The target is a Helicobacter acyl-CoA thioester hydrolase of the YbgC/YbaW family. Its binding site consists of a β-strand and the neighboring helices and loops. A 72-residue minibinder pairs its first strand with that strand and sets its second helix alongside.

Target sequence: MVSYVFYDDTDCGGIVYHANYLVFCERARSLLFFEKGMLPHNTKHGFVVKEIESSFIKTLYLGDKYKVQTTPLEIKSASLILKQEIFRIATCNTALDTPELVFSLKVKLAHIDIHTKKPCKITDSLQDVAGFFTCK

Starting binder: GEDERRAVAALRRLRPGSKMIVRQGDDFPGDLEPVLRRLFRLARNRRPPLAIPEAAHVAVPYRGIDIEFELN

Backbone model:
């Protein structure tokens, strides 16, 4: 996922409020589903967040261009851990030679049956779990 | 409540060098009470304080969710 920092993402002064990095990461995860004509939750199954571990590294500013990189770290039958990293790739009008890491996240997701609220096999929803959660 | 106020105060202090860990227990609902009420409505619509915060570890329980901060 590639996007820009807009005013709504910032406080007064054009600085991204750090909690919004989690919003950017959530959007990146959701887009993986949307691109396949799916939703993260439906009437039968859902992916839910069980844990987050976040490291705030650098500041993003209004007009910065950023990329969210998503990779699977660990895949189990009914859960997985994703690594999500936010890189600044351009500052207003100028592409960076080297993308800058600004935020790092480990997010644990569980796959649940919506009716029972119990964990169930991810393969009930997805055939290629690693491929699905790998940003190309 | 007091726990929510403590968590909001810690959220307002997040900056480069900070870490935050949020975990929910095994009794299984997820979604971290909709991601801590959208991070306590984006830390109550805030400006960061002008004062430089001291380094701190803050641990806050919130509705069965454990929130930990390492504030630089």
């Amino acid at each position: 996922m590639v996007s820009y920092v807009f005013y709504d993402d910032t406080d007064c002064g054009g600085i991204v409020y750090h909690a919004n990095y989690l919003v950017f990461c959530e959007r990146a995860r959701s887009l993986l589903f949307f691109e396949k004509g799916m939703l993260p939750h439906n009437t039968k199954h859902g992916f839910v967040v069980k844990e987050i571990e976040s490291s705030f590294i650098k500041t993003l500013y209004l007009g910065d261009k950023y990329k969210v990189q998503t990779t699977p770290l660990e895949i189990k039958s009914a859960s997985l851990i994703l690594k999500q990293e936010i890189f600044r790739i351009a500052t207003c009008n100028t592409a960076l030679d080297t993308p800058e890491l600004v935020f790092s996240l480990k997010v644990k997701l569980a796959h649940i049956d919506i009716h029972t609220k119990k964990p169930c096999k991810i393969t009930d929803s997805l055939q290629d779990v690693a491929g699905f959660f790998t940003c190309k | 409540g007091e726990d929510e106020r403590r968590a909001v105060a810690a959220l307002r202090r997040l900056r480069p060098g900070s870490k935050m860990i949020v975990r929910q227990g095994d009794d299984f609902p997820g979604d971290l009470e909709p991601v801590l009420r959208r991070l306590f409505r984006l830390a109550r619509n805030r400006r960061p304080p002008l004062a430089i915060p001291e380094a701190a570890h803050v641990a806050v329980p919130y509705r069965g969710i454990d929130i930990e901060f390492e504030l630089n």

All structures and binding effects here are model predictions, so experiments might show something different. Each trial mutates the binder and is compared with the reference, the best design so far, which at first is the starting binder.

Trial 1. Binder S18, in the first strand, shares a backbone hydrogen bond with target F56. Will the target be bound less tightly after S18M?

Prediction: Yes, less tightly. Methionine keeps the backbone bond but adds no contact of its own. Elsewhere, binder F28 leaves target K50, A110 and I112 while other contacts form, and these mixed shifts give no clear cause.

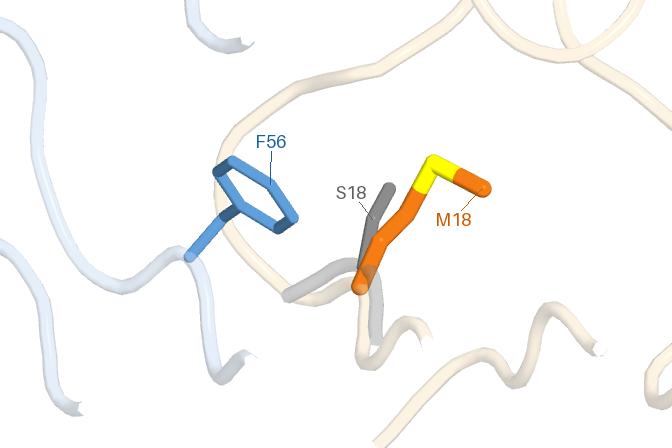
S18M beside target F56, with the old side chain gray, the new one orange and target residues blue. Throughout, dashed lines are the polar contacts of just the one model drawn; the text follows the consensus of the predictions, so the two can differ.

Trial 2. Binder R38, in the second helix, lies near the like charge of target R27. Can R38S be made without losing binding?

Prediction: Yes, binding should hold steady, and the reference stays. Serine has no lasting target contact, so the repulsion it removes is probably minor. Binder F28 loses the same contacts as before, which suggests they are dispensable.

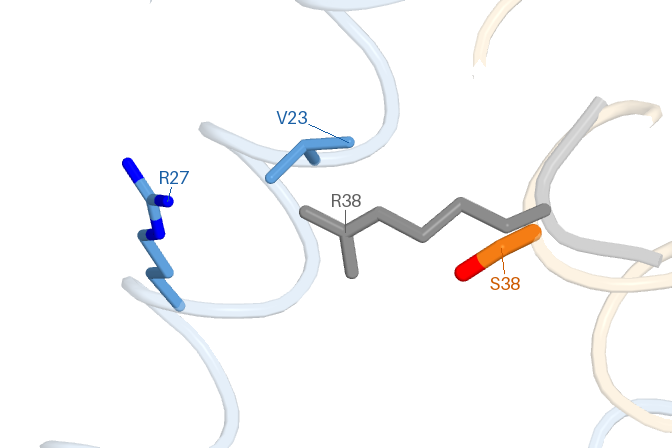
R38S with target V23 and R27.

Trial 3. Binder L39, in the second helix, rests against target A19 and L22. What is the net effect of L39R on binding?

Prediction: A large net loss. The variant cannot be placed reliably on the target, so its contacts are unknown. A long, charged side chain probably suits this nonpolar patch poorly.

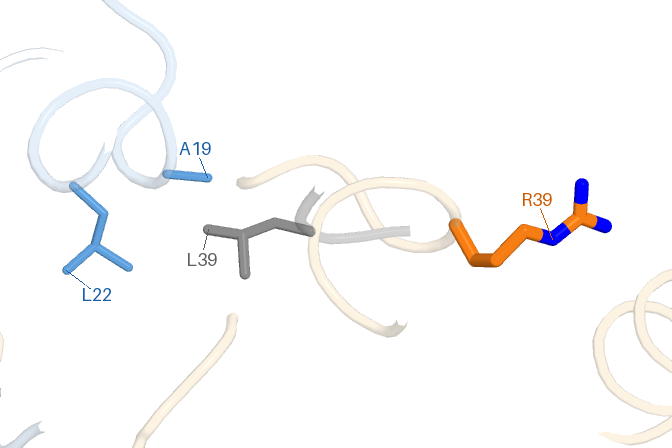
L39R overlaid on the reference pose, with target A19 and L22.

Trial 4. Binder M20, in the first strand, hydrogen-bonds through its backbone to target S54. Relative to the reference, is M20D a tighter or a looser binder?

Prediction: Much looser. Aspartate keeps the strand pairing and hydrogen-bonds to target S54. The likely cost is replacing a nonpolar side chain with a charge near target L22, I52 and F56, where it would be partly shut off from water.

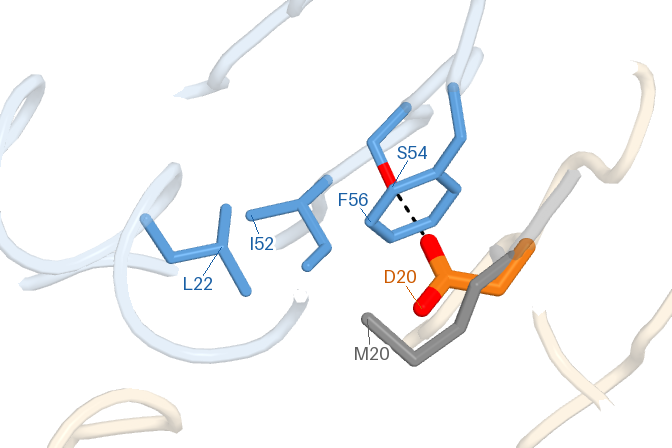
M20D with target L22, I52, S54 and F56.

Trial 5. L39Y puts an aromatic ring where the binder's leucine meets target A19 and L22. Is this variant better, worse or the same as the reference for binding?

Prediction: Far worse. Again no dependable binding arrangement emerges. Since tyrosine and arginine are both larger and more polar than leucine, this spot seems to need a compact hydrophobic residue.

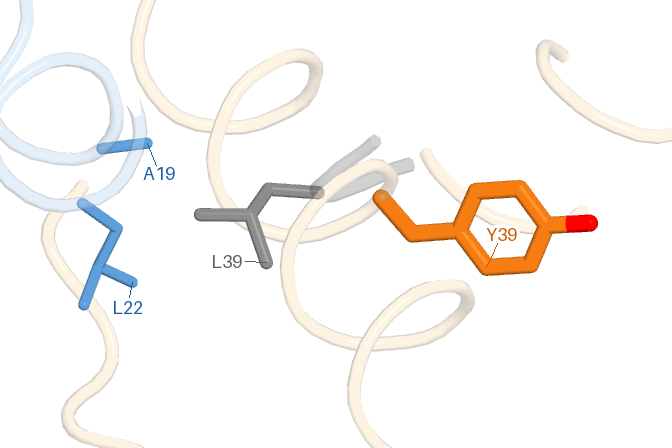
L39Y overlaid on the reference pose, with target A19 and L22.

Trial 6. Binder L42, in the second helix, touches target Y17. Does L42E push affinity up or down?

Prediction: Neither direction, it seems, and the mutation is not kept. Glutamate still lies against target Y17. Its methylene groups may stand in for leucine while its charged tip stays in water.

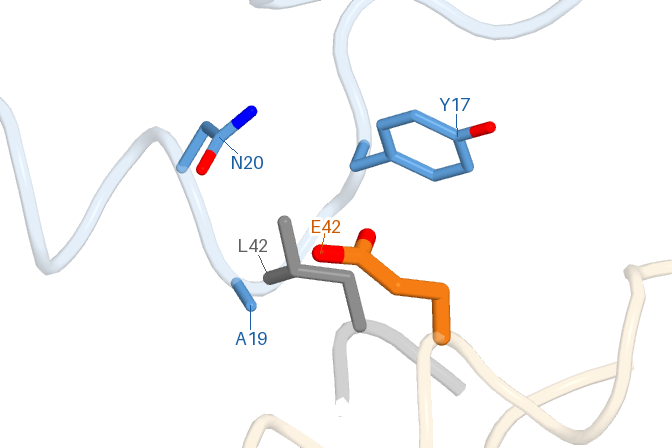
L42E with target Y17, A19 and N20.

Trial 7. Binder A43, next along the helix, also touches target Y17. Will the target be bound less tightly after A43S?

Prediction: No, more tightly, and A43S joins the reference. Serine hydrogen-bonds to target Y17, a plausible source of the gain because its hydroxyl adds a polar partner with little bulk. Elsewhere, binder S18 settles against target F56 and binder Q24 against target K50.

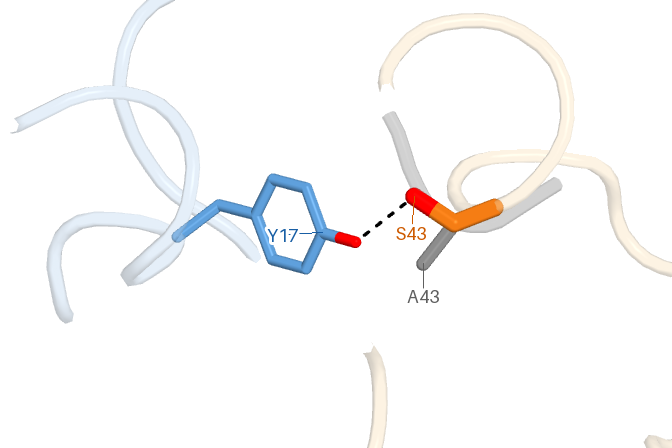
A43S beside target Y17.

Trial 8. Binder P16, in the loop before the first strand, sits against target I57 and K58. Can P16Y be made without losing binding?

Prediction: No, binding likely drops sharply. Tyrosine keeps those contacts and adds a hydrogen bond to target T59, while binder S18 stops resting on target F56. Proline's rigid ring may shape the loop in a way that extra contacts cannot replace.

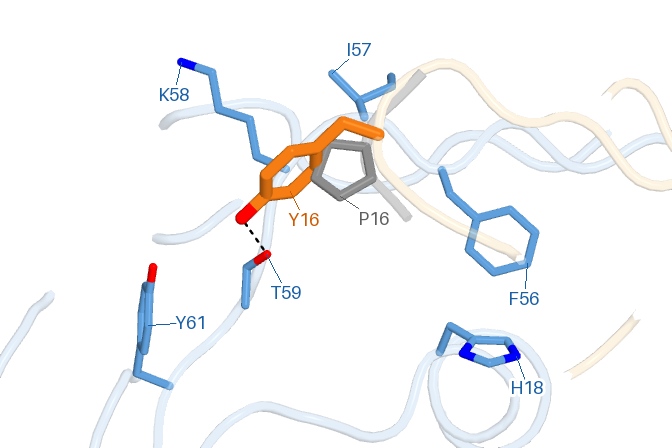
P16Y with target F56, I57, K58 and T59.

Trial 9. In the reference, binder S18 now leans on target F56 as well as pairing with its backbone. What is the net effect of S18D on binding?

Prediction: A net loss. Aspartate retains only the backbone bond. Binder L14 loses its hydrogen bond to target H18, and binder P16 leaves target I57 and K58. With methionine also unfavorable, a small, neutral residue may fit best here.

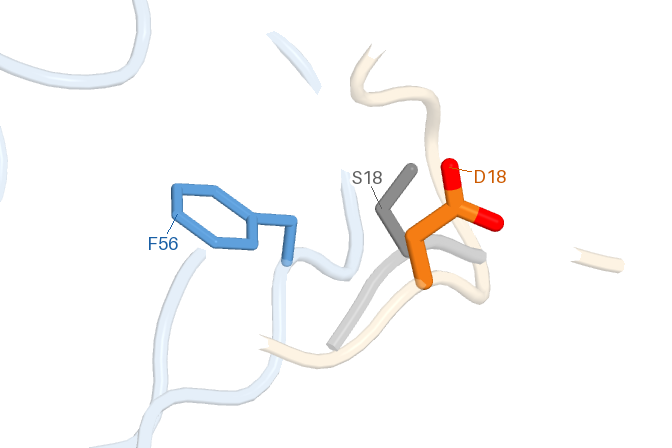
S18D beside target F56.

Trial 10. P16F puts a ring without a hydroxyl where the binder's proline meets target I57 and K58. Relative to the reference, is this a tighter or a looser binder?

Prediction: Much looser. Phenylalanine touches target I57, K58 and T59, and binder S18 again loses its packing against target F56. Both aromatics fare alike, which points to added bulk or the missing proline as the cause.

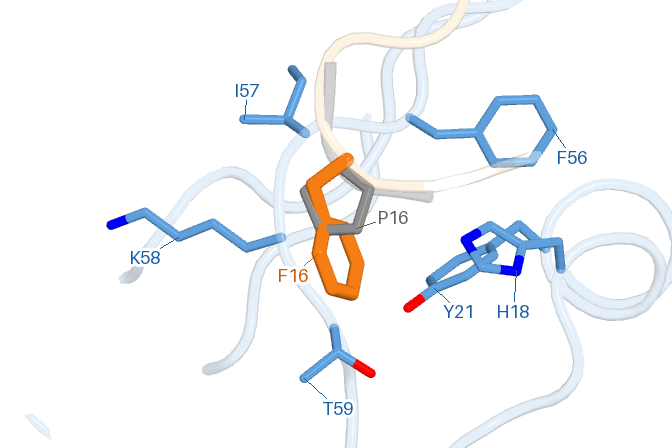
P16F with target F56, I57, K58 and T59.

Trial 11. Binder L14, in the same loop, nestles against target H18 and F56, and its backbone hydrogen-bonds to that histidine. Is L14Y better, worse or the same for binding?

Prediction: Far worse. Tyrosine touches both residues and hydrogen-bonds to target S54, but its backbone bond to the histidine is gone, and binder P16 leaves target I57 and K58. The larger ring probably displaces the loop.

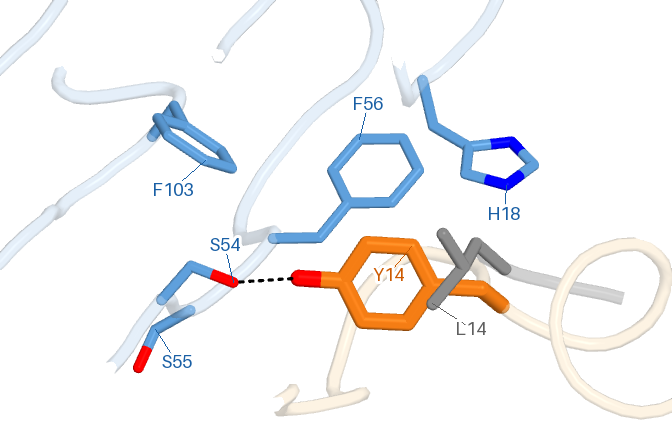
L14Y with target H18, S54 and F56.

Trial 12. Binder V22, in the first strand, lies against target I52 and pairs with its backbone. Does V22K move affinity up or down?

Prediction: Down, by a wide margin. The modelled complex is too uncertain to show contacts. Valine is β-branched and favors strands, so a flexible, charged lysine may upset both the strand and its nonpolar contact.

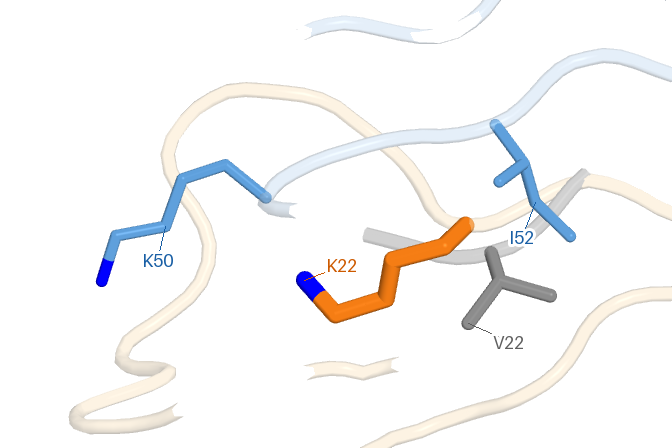
V22K with target K50 and I52.

Trial 13. Binder E33, in the second helix, touches target E26 and V49 and forms a salt bridge with target R29. Will the target be bound less tightly after E33D?

Prediction: No, about equally tightly, so the reference stays. The shorter aspartate keeps only the contact with target V49. The salt bridge may be worth little, or its loss may be offset by withdrawing from the negative charge of target E26.

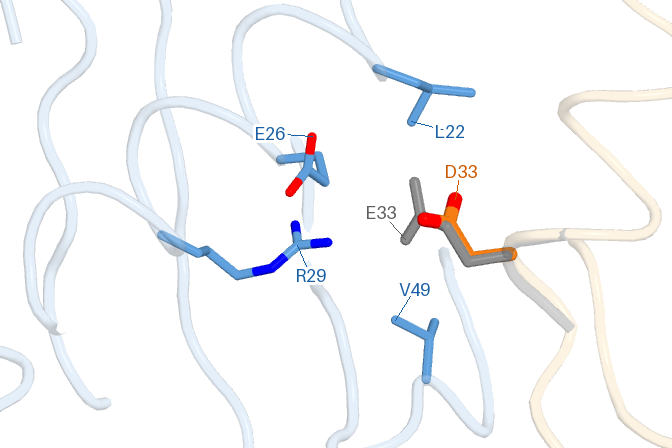
E33D with target E26, R29 and V49.

Trial 14. Binder Q24, at the end of the first strand, touches target K50 and hydrogen-bonds to it. Can Q24A be made without losing binding?

Prediction: Yes, binding should improve, and Q24A joins A43S in the reference. Alanine still touches target K50 and pairs with its backbone. The backbone of binder F28 also bonds to that lysine, while binder P29 reaches target K117 and binder R37 reaches target V23. The smaller side chain may let the strand end and following loop sit closer.

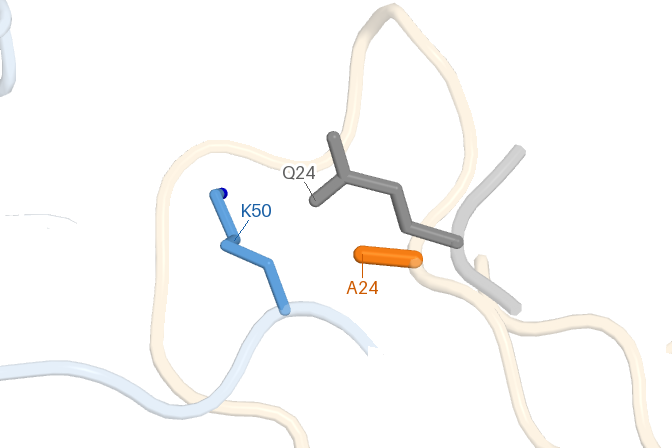
Q24A beside target K50.

Trial 15. Binder L14 now rests on target F56, with its backbone still bonded to target H18. What is the net effect of L14D on binding?

Prediction: A large net loss. Aspartate touches target H18 but gives up both earlier interactions, and binder P16 again leaves target I57 and K58. Together with the tyrosine result, this suggests the loop depends on both the shape and the nonpolar character of leucine.

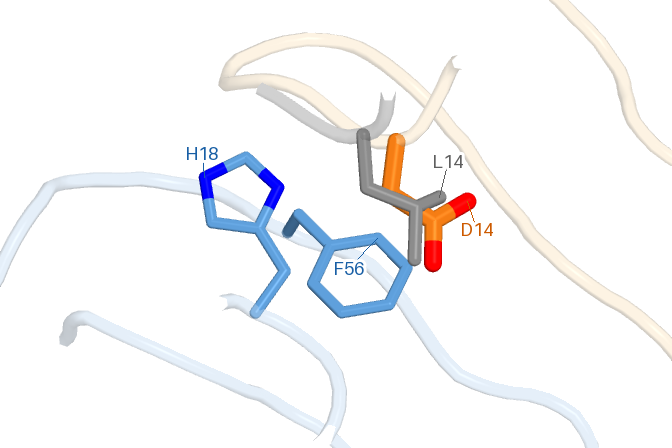
L14D with target H18 and F56.

Trial 16. Binder F40, in the second helix, lies against target A19 and L22. Relative to the reference, is F40I a tighter or a looser binder?

Prediction: Tighter, and F40I is kept. Isoleucine holds both contacts and adds target V23. Binder L14 gains target A19 and binder D31 gains target H41, although binder R44 loses a salt bridge with target D11. The smaller, branched side chain probably fits this helical surface more closely than a flat ring.

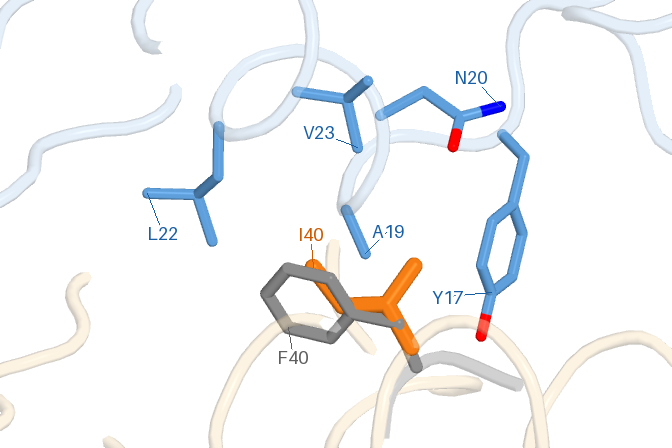
F40I with target A19, L22 and V23.

The best design overall carries A43S, Q24A and F40I. It is predicted to bind far better than the starting binder, and its interface is modelled with confidence.

Final binder: GEDERRAVAALRRLRPGSKMIVRAGDDFPGDLEPVLRRLIRLSRNRRPPLAIPEAAHVAVPYRGIDIEFELN

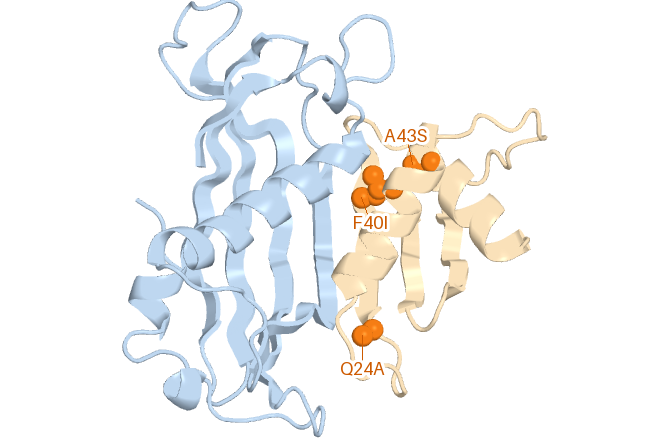
The final complex, with the target pale blue, the binder pale orange and the mutated side chains as orange spheres.

For this target, the predictions favor a binder strand whose backbone pairs with target K50, I52, S54 and F56. Along it they prefer a small, neutral serine at binder position 18, nonpolar methionine and valine at 20 and 22, and alanine at 24. The preceding loop does best with binder L14 against target F56 and binder P16 against target I57 and K58.

In the binder's second helix, the predictions favor medium-sized aliphatic residues: leucine at 39, although it has no direct target contact in the final model, and isoleucine at 40, facing target A19, L22 and V23. Position 43 benefits from a small hydroxyl group that can bond to target Y17, while 33, 38 and 42 tolerate the mutations tried. The predictions argue against charges at binder positions 14, 18, 20, 22 and 39, and against aromatic rings at 14, 16 and 39, even when a ring brings new contacts.